Designing a minibinder for translation initiation factor IF-1

How does a small protein hold on to a surface where hydrophobic side chains lie among charged groups and exposed backbone? Covering the oily parts is favorable, but any polar group covered with them loses its water and needs a new partner. That is the problem posed by the strands and loops of our target, translation initiation factor IF-1.

Here is the target sequence: MAKDDVIEVEGTIVETLPNAMFKVELENGHTVLAHVSGKIRMHFIRILPGDKVTVELSPYDLTRGRITYRYK

And here is the starting binder, 77 residues long: GPPPIPFRSRDVLRPAIEEVQAEGRFSDEEIINRVVDLKTREIFGNEEARRLLEAHGIGVAKFRRVARRRTREILAQ

Folding the sequences together gives this model.
Amino acid sequence: MAKDDVIEVEGTIVETLPNAMFKVELENGHTVLAHVSGKIRMHFIRILPGDKVTVELSPYDLTRGRITYRYK
Amino acid sequence: GPPPIPFRSRDVLRPAIEEVQAEGRFSDEEIINRVVDLKTREIFGNEEARRLLEAHGIGVAKFRRVARRRTREILAQ
């Protein structure tokens, strides 16, 4: 799947889960299960419930994603 | 810890490929067609998922074209 088949959406962290996973509620009300990107991990960015984030989704499984940015 | 959430097309599409392969003896092209049809029904049969994809420039034609290419790549491994 080329990069042009990635969907970038905004959401809010609603729950932290084991194994560096997060439940994220999207603007459309859907909830996705997401992990953090390597960049976020490398910069030791802490992600907590209530944080606004950008999530990358696969069009072939919209229930899963990757967190790539945390808003201040 | 556990591996990252499957995001790559290989990890997302492989369960559908395996499901089709378990149904019978199919040529590669027939597997591709069935996988693409399966994923299209799964995603575009959900109105909210359809609207999300379309809002980001992914209509059913593009969805199927990319899924076909990717499934063919996975089968070639």

Every structure and outcome here comes from a model's prediction, and none from an experiment. We compare each mutant with the best design so far, which we call the template.

We begin with L53F+K62R. Binder L53, in helix 3, rests against target I7, P59 and L62, while binder K62, in helix 4, has no steady partner. On the matter of this pair, predicted binding suffers badly. The model finds no convincing complex. The phenylalanine may be too bulky, but we cannot separate the two mutations.

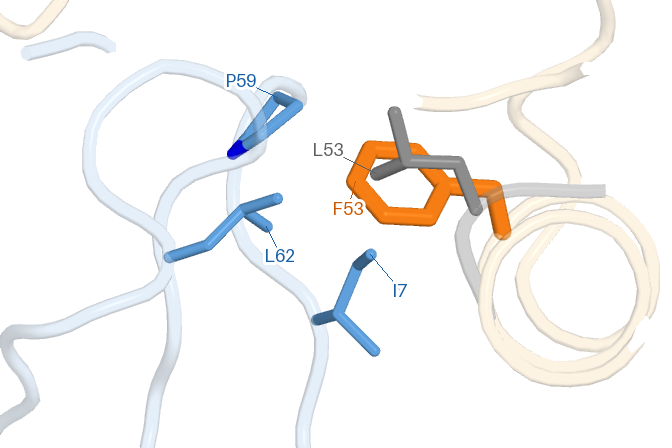
L53F beside target I7, P59 and L62, with the old side chain gray, the new one orange and target residues blue. Each close-up shows one of several predicted models, with close polar atoms joined by dashes; the text counts only contacts that most of the models share.

Next comes A67M, in helix 4, where the alanine touches target Y60. Introduced into this binder, A67M is a large predicted setback, with no reliable pose. The likely reason is that a long side chain crowds the tyrosine where a methyl group fits.

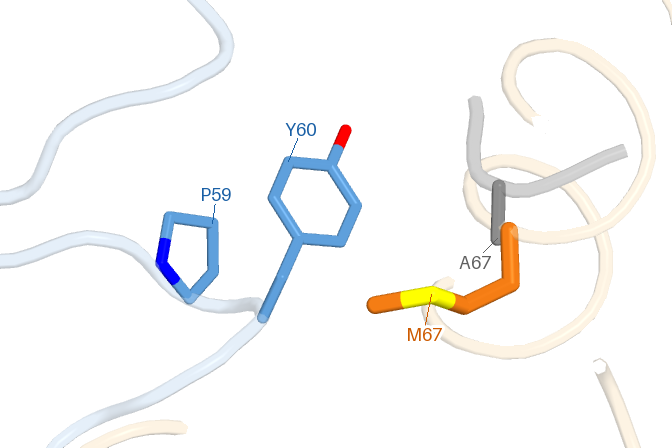
A67M with target P59 and Y60.

L13D+L52D changes two leucines, one in helix 1 against target Y60 and one in helix 3 against target L62. In this mutant, modelled binding is greatly diminished, and the binder cannot be placed with confidence. Either aspartate would plausibly pay heavily to shed water against a hydrophobic partner.

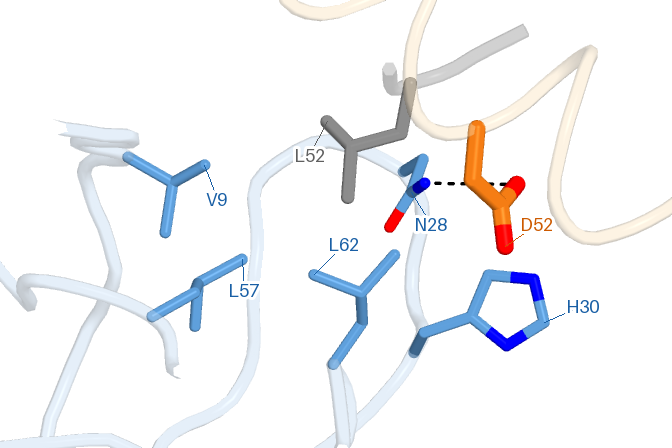
L52D with target V9, N28, H30, L57 and L62.

S9Y+V12M lies in helix 1, where the serine has no lasting contact and the valine meets target Y60 and D61. We flag this mutant as probably far looser than the template. No dependable pose emerges, perhaps because one or both larger side chains crowd that target loop.

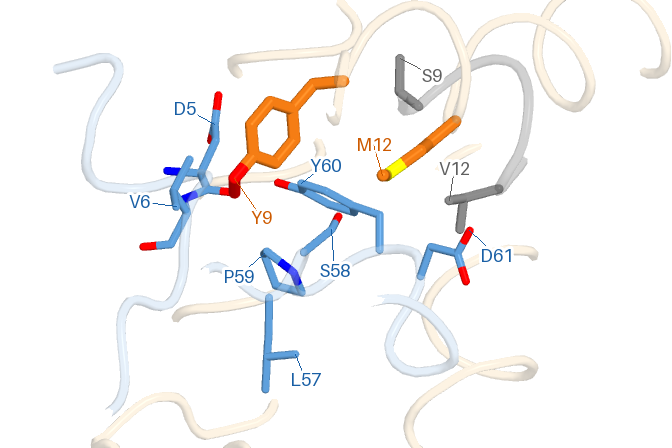
S9Y+V12M near target D5, S58, Y60 and D61.

Now take I5V+I43Q. Binder I5, in the opening loop, lies against target M21, A34, H35 and R64, and binder I43, in helix 2, only grazes target P59, Y60 and L62. For this pair, the model expects binding to rise, and it becomes the template. The valine keeps M21 and R64, while the glutamine lies against Y60 and hydrogen-bonds to its backbone. Elsewhere, binder S9 gains hydrogen bonds to target D5 and S58, and binder F7 leaves target E56, L57 and S58. Better polar pairing may explain the gain, though this comparison credits neither mutation alone.

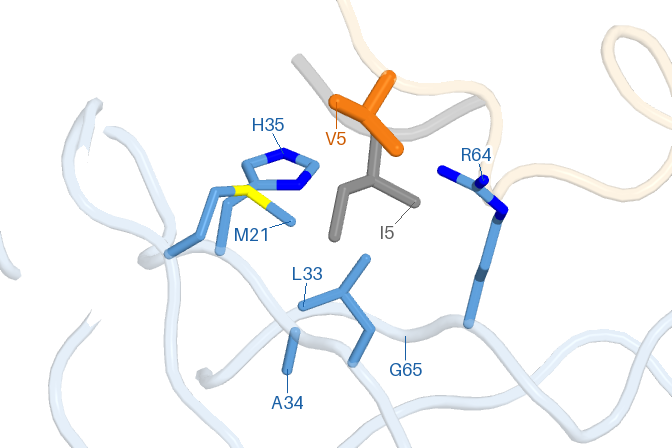
I5V with target M21, A34, H35 and R64.

A67L+R70K alters helix 4, where the alanine meets target Y60 and the arginine forms a salt bridge with target D5. All told, this variant is predicted to bind far more weakly, and it has no trustworthy pose. Lysine keeps the charge, so we might suspect the leucine's bulk, though we have not isolated it.

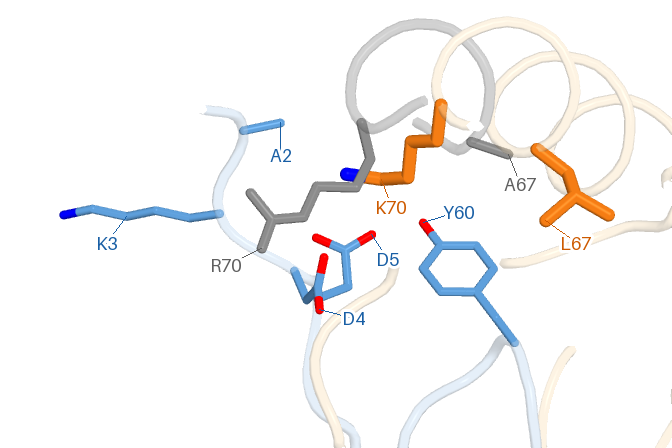
A67L+R70K near target D4, D5 and Y60.

L13I simply moves a branch in a side chain that touches target Y60. On the matter of L13I, computed binding suffers. The isoleucine still touches Y60, so the contacts do not explain the loss. Branching next to the backbone may suit helix 1 less well.

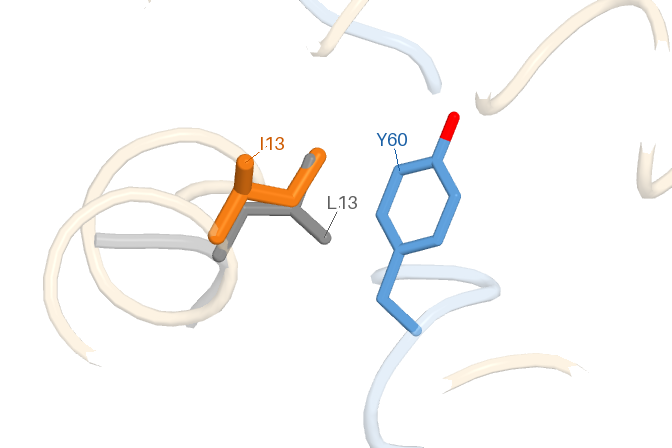
L13I with target Y60.

We turn to F7W+L52F. The loop phenylalanine now sits against target H35, G65 and R66, and the leucine reaches only target L62. Introduced together, these mutations are a predicted improvement, and we carry both forward. The tryptophan covers target E56, R64, G65 and R66, and the new phenylalanine spreads across target I7, L26, N28, L57 and L62. Both rings seem to fill space that was left open, and either could supply the gain.

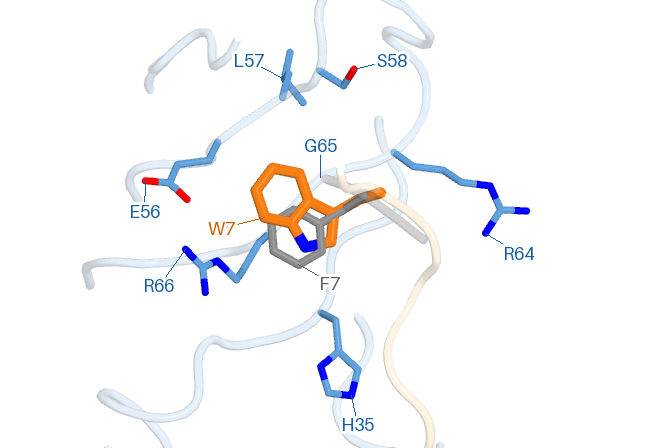
F7W with target H35, E56, R64, G65 and R66.

E48D+F52W enlarges that same helix 3 ring and shortens a nearby glutamate that brushes target H30. Here, predicted binding is sharply diminished, with no credible pose. Tryptophan may overfill the hydrophobic patch, although the aspartate could also be responsible.

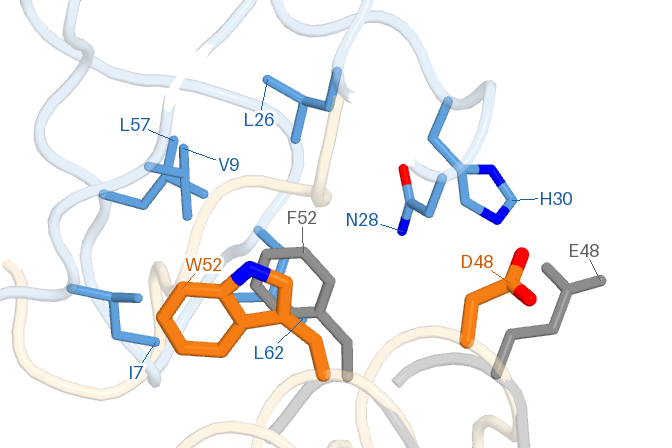
E48D+F52W overlaid on the template's pose, with target I7, L26, H30 and L62.

R8Q+E48R removes a binder loop charge close to target R66 and reverses the charge beside target H30. We flag it as probably much looser than the template, and the model cannot settle on a complex. Easing repulsion between arginines sounds helpful, but any benefit appears to be outweighed, possibly by the new arginine.

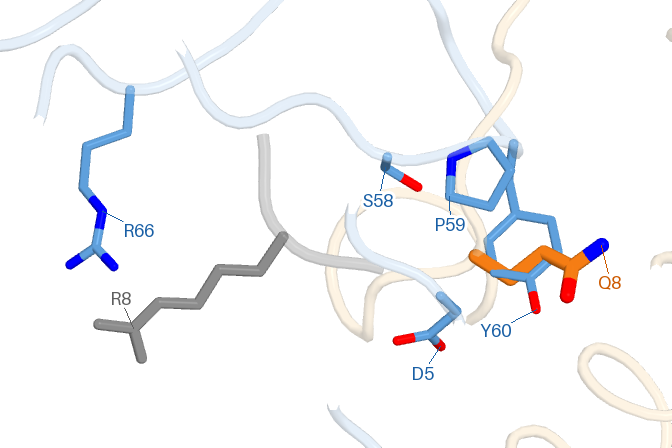
R8Q overlaid on the template's pose, with target D5, S58 and R66.

In L53F+F63I, the helix 3 leucine starts against target P59 and L62, and the helix 4 phenylalanine against target P59 and Y60. All told, the variant is expected to bind far more weakly, without a reliable pose. Both mutants containing L53F fare badly, which suggests limited room near P59, although neither tests it alone.

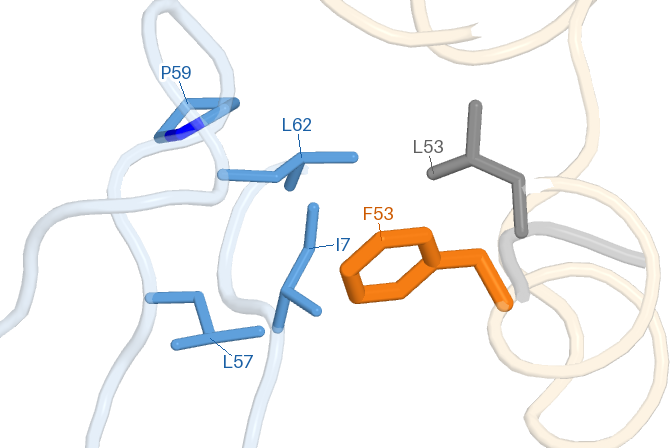
L53F with target I7, L57, P59 and L62.

L13W+A67L enlarges two binder residues that both touch target Y60, the alanine also through a backbone hydrogen bond. With this pair, predicted binding suffers. Both new side chains reach Y60, and the leucine adds target P59, but the pose shifts and binder V5 loses target M21 and H35. So a leucine can be accommodated here, apparently at the cost of contacts elsewhere.

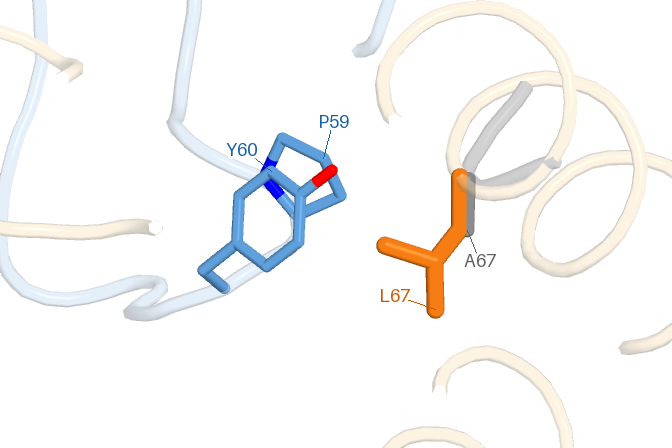
A67L with target P59 and Y60, the template overlaid on the mutant's pose.

V5I restores the starting residue where the valine touches target M21 and H35. Introduced into this template, V5I is a major predicted setback, leaving no convincing pose. This isolates a preference for valine in the present setting. The starting binder did accommodate isoleucine, so perhaps the loop now sits with less room to spare.

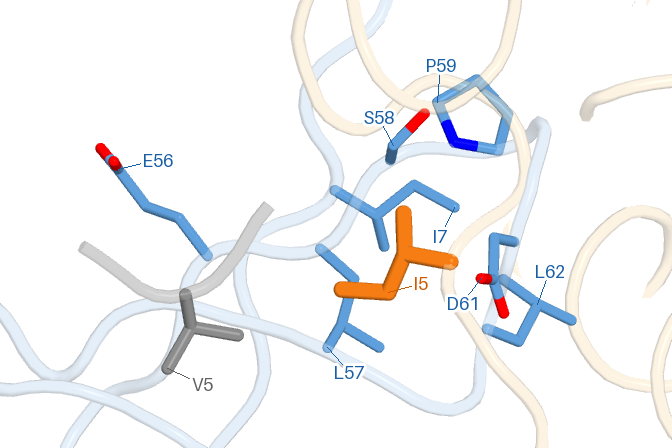
V5I overlaid on the template's pose, with target I7, E56, L57 and P59.

P2H+P3H replaces two prolines at the binder's tip, the first touching target N19 and the second without a steady contact. In this mutant, modelled binding is preserved, and we keep the existing template. The first histidine skims N19 and the second finds no partner, so the tip probably contributes little.

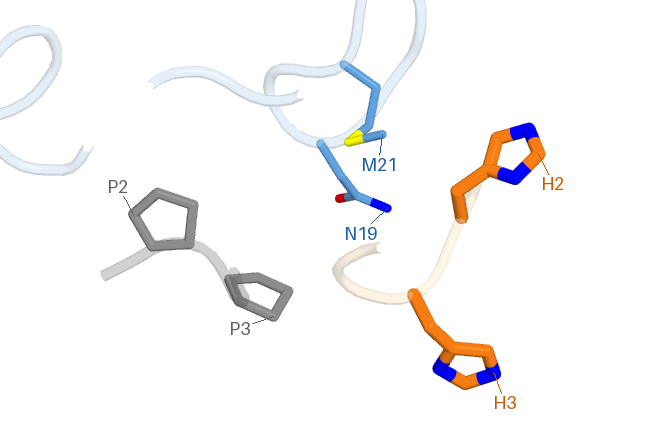
P2H+P3H with target N19 and M21, the template overlaid on the mutant's pose.

K39A+A49L changes a helix 2 lysine that grazes target Y60 and a helix 3 alanine that grazes target L62. We flag this one as probably looser than the template. The leucine gains contact with target H30 and L62, but the binder shifts, separating its V5 from target M21 and its S9 from target D5. Those losses may outweigh the local gain.

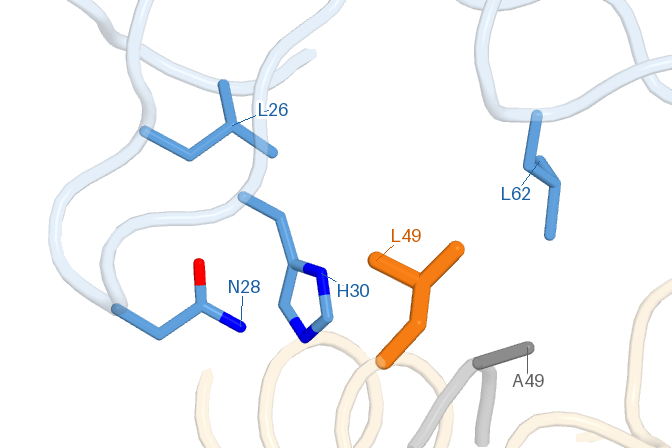
A49L with target L26, N28, H30 and L62, the template overlaid on the mutant's pose.

R8Y+H56S replaces the arginine near target R66 and a helix 3 histidine lying on target I7 and V9. For this pair, the model expects binding to fall steeply, and it offers no dependable pose. Serine may leave those strand residues uncovered. Yet both mutants that replace binder R8 do poorly, so the arginine could matter too.

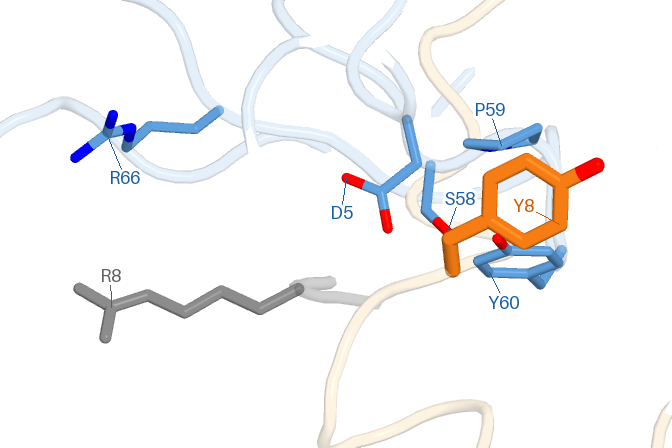
R8Y overlaid on the template's pose, with target D5, S58 and R66.

R70L removes the helix 4 arginine that pairs with target D5 and hydrogen-bonds to the backbone of target A2. All told, the R70L variant is predicted to bind more strongly, and it becomes the template. The leucine rests against D5, binder W7 reaches target V6, and hydrogen bonds appear from binder P6 to target R64 and from binder K39 to target Y60. An exposed salt bridge often earns little in water, and giving this one up may let the rest of the interface settle.

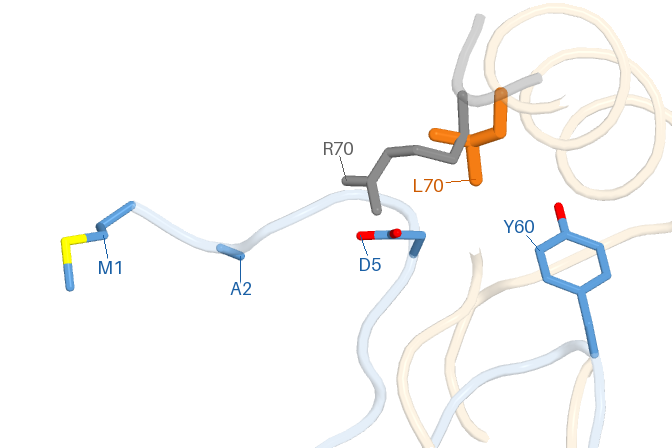
R70L with target M1, A2, D5 and Y60.

Our best design therefore carries I5V+F7W+I43Q+L52F+R70L, and its predicted binding is far better than that of the starting binder. Its sequence is: GPPPVPWRSRDVLRPAIEEVQAEGRFSDEEIINRVVDLKTREQFGNEEARRFLEAHGIGVAKFRRVARRLTREILAQ

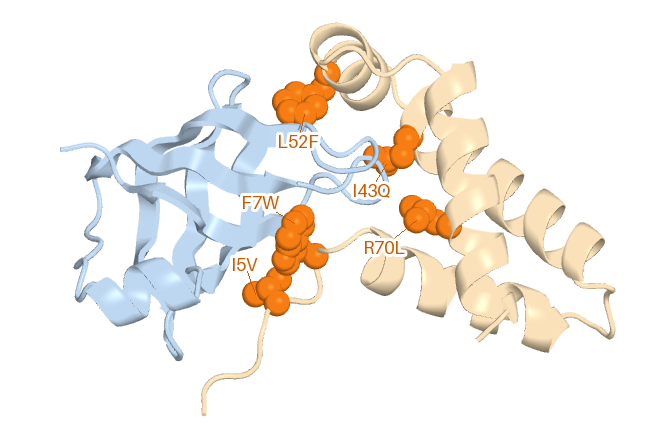
The final complex, with the target pale blue, the binder pale orange and side chains that differ from the start as orange spheres.

So what does this target want? The predictions favor a binder that surrounds target Y60 and its loop. Binder V12, L53, F63 and a small A67 supply the packing, while S9, K39 and Q43 supply hydrogen bonds. On either side they favor aromatic rings, with binder F52 on the patch around target I7, L26 and L62, and binder W7 along target R64 to R66. They also prefer valine at binder position 5, beside target M21, and leucine at binder positions 13 and 70.

The predictions argue against extra bulk at binder positions 5 and 67. With less certainty, because the mutations come in pairs, they discourage phenylalanine at 53, tryptophan at 52, charges in place of the interface leucines, and replacing binder R8, E48 or H56. Throughout, they favor a new contact when the rest of the binder can stay seated.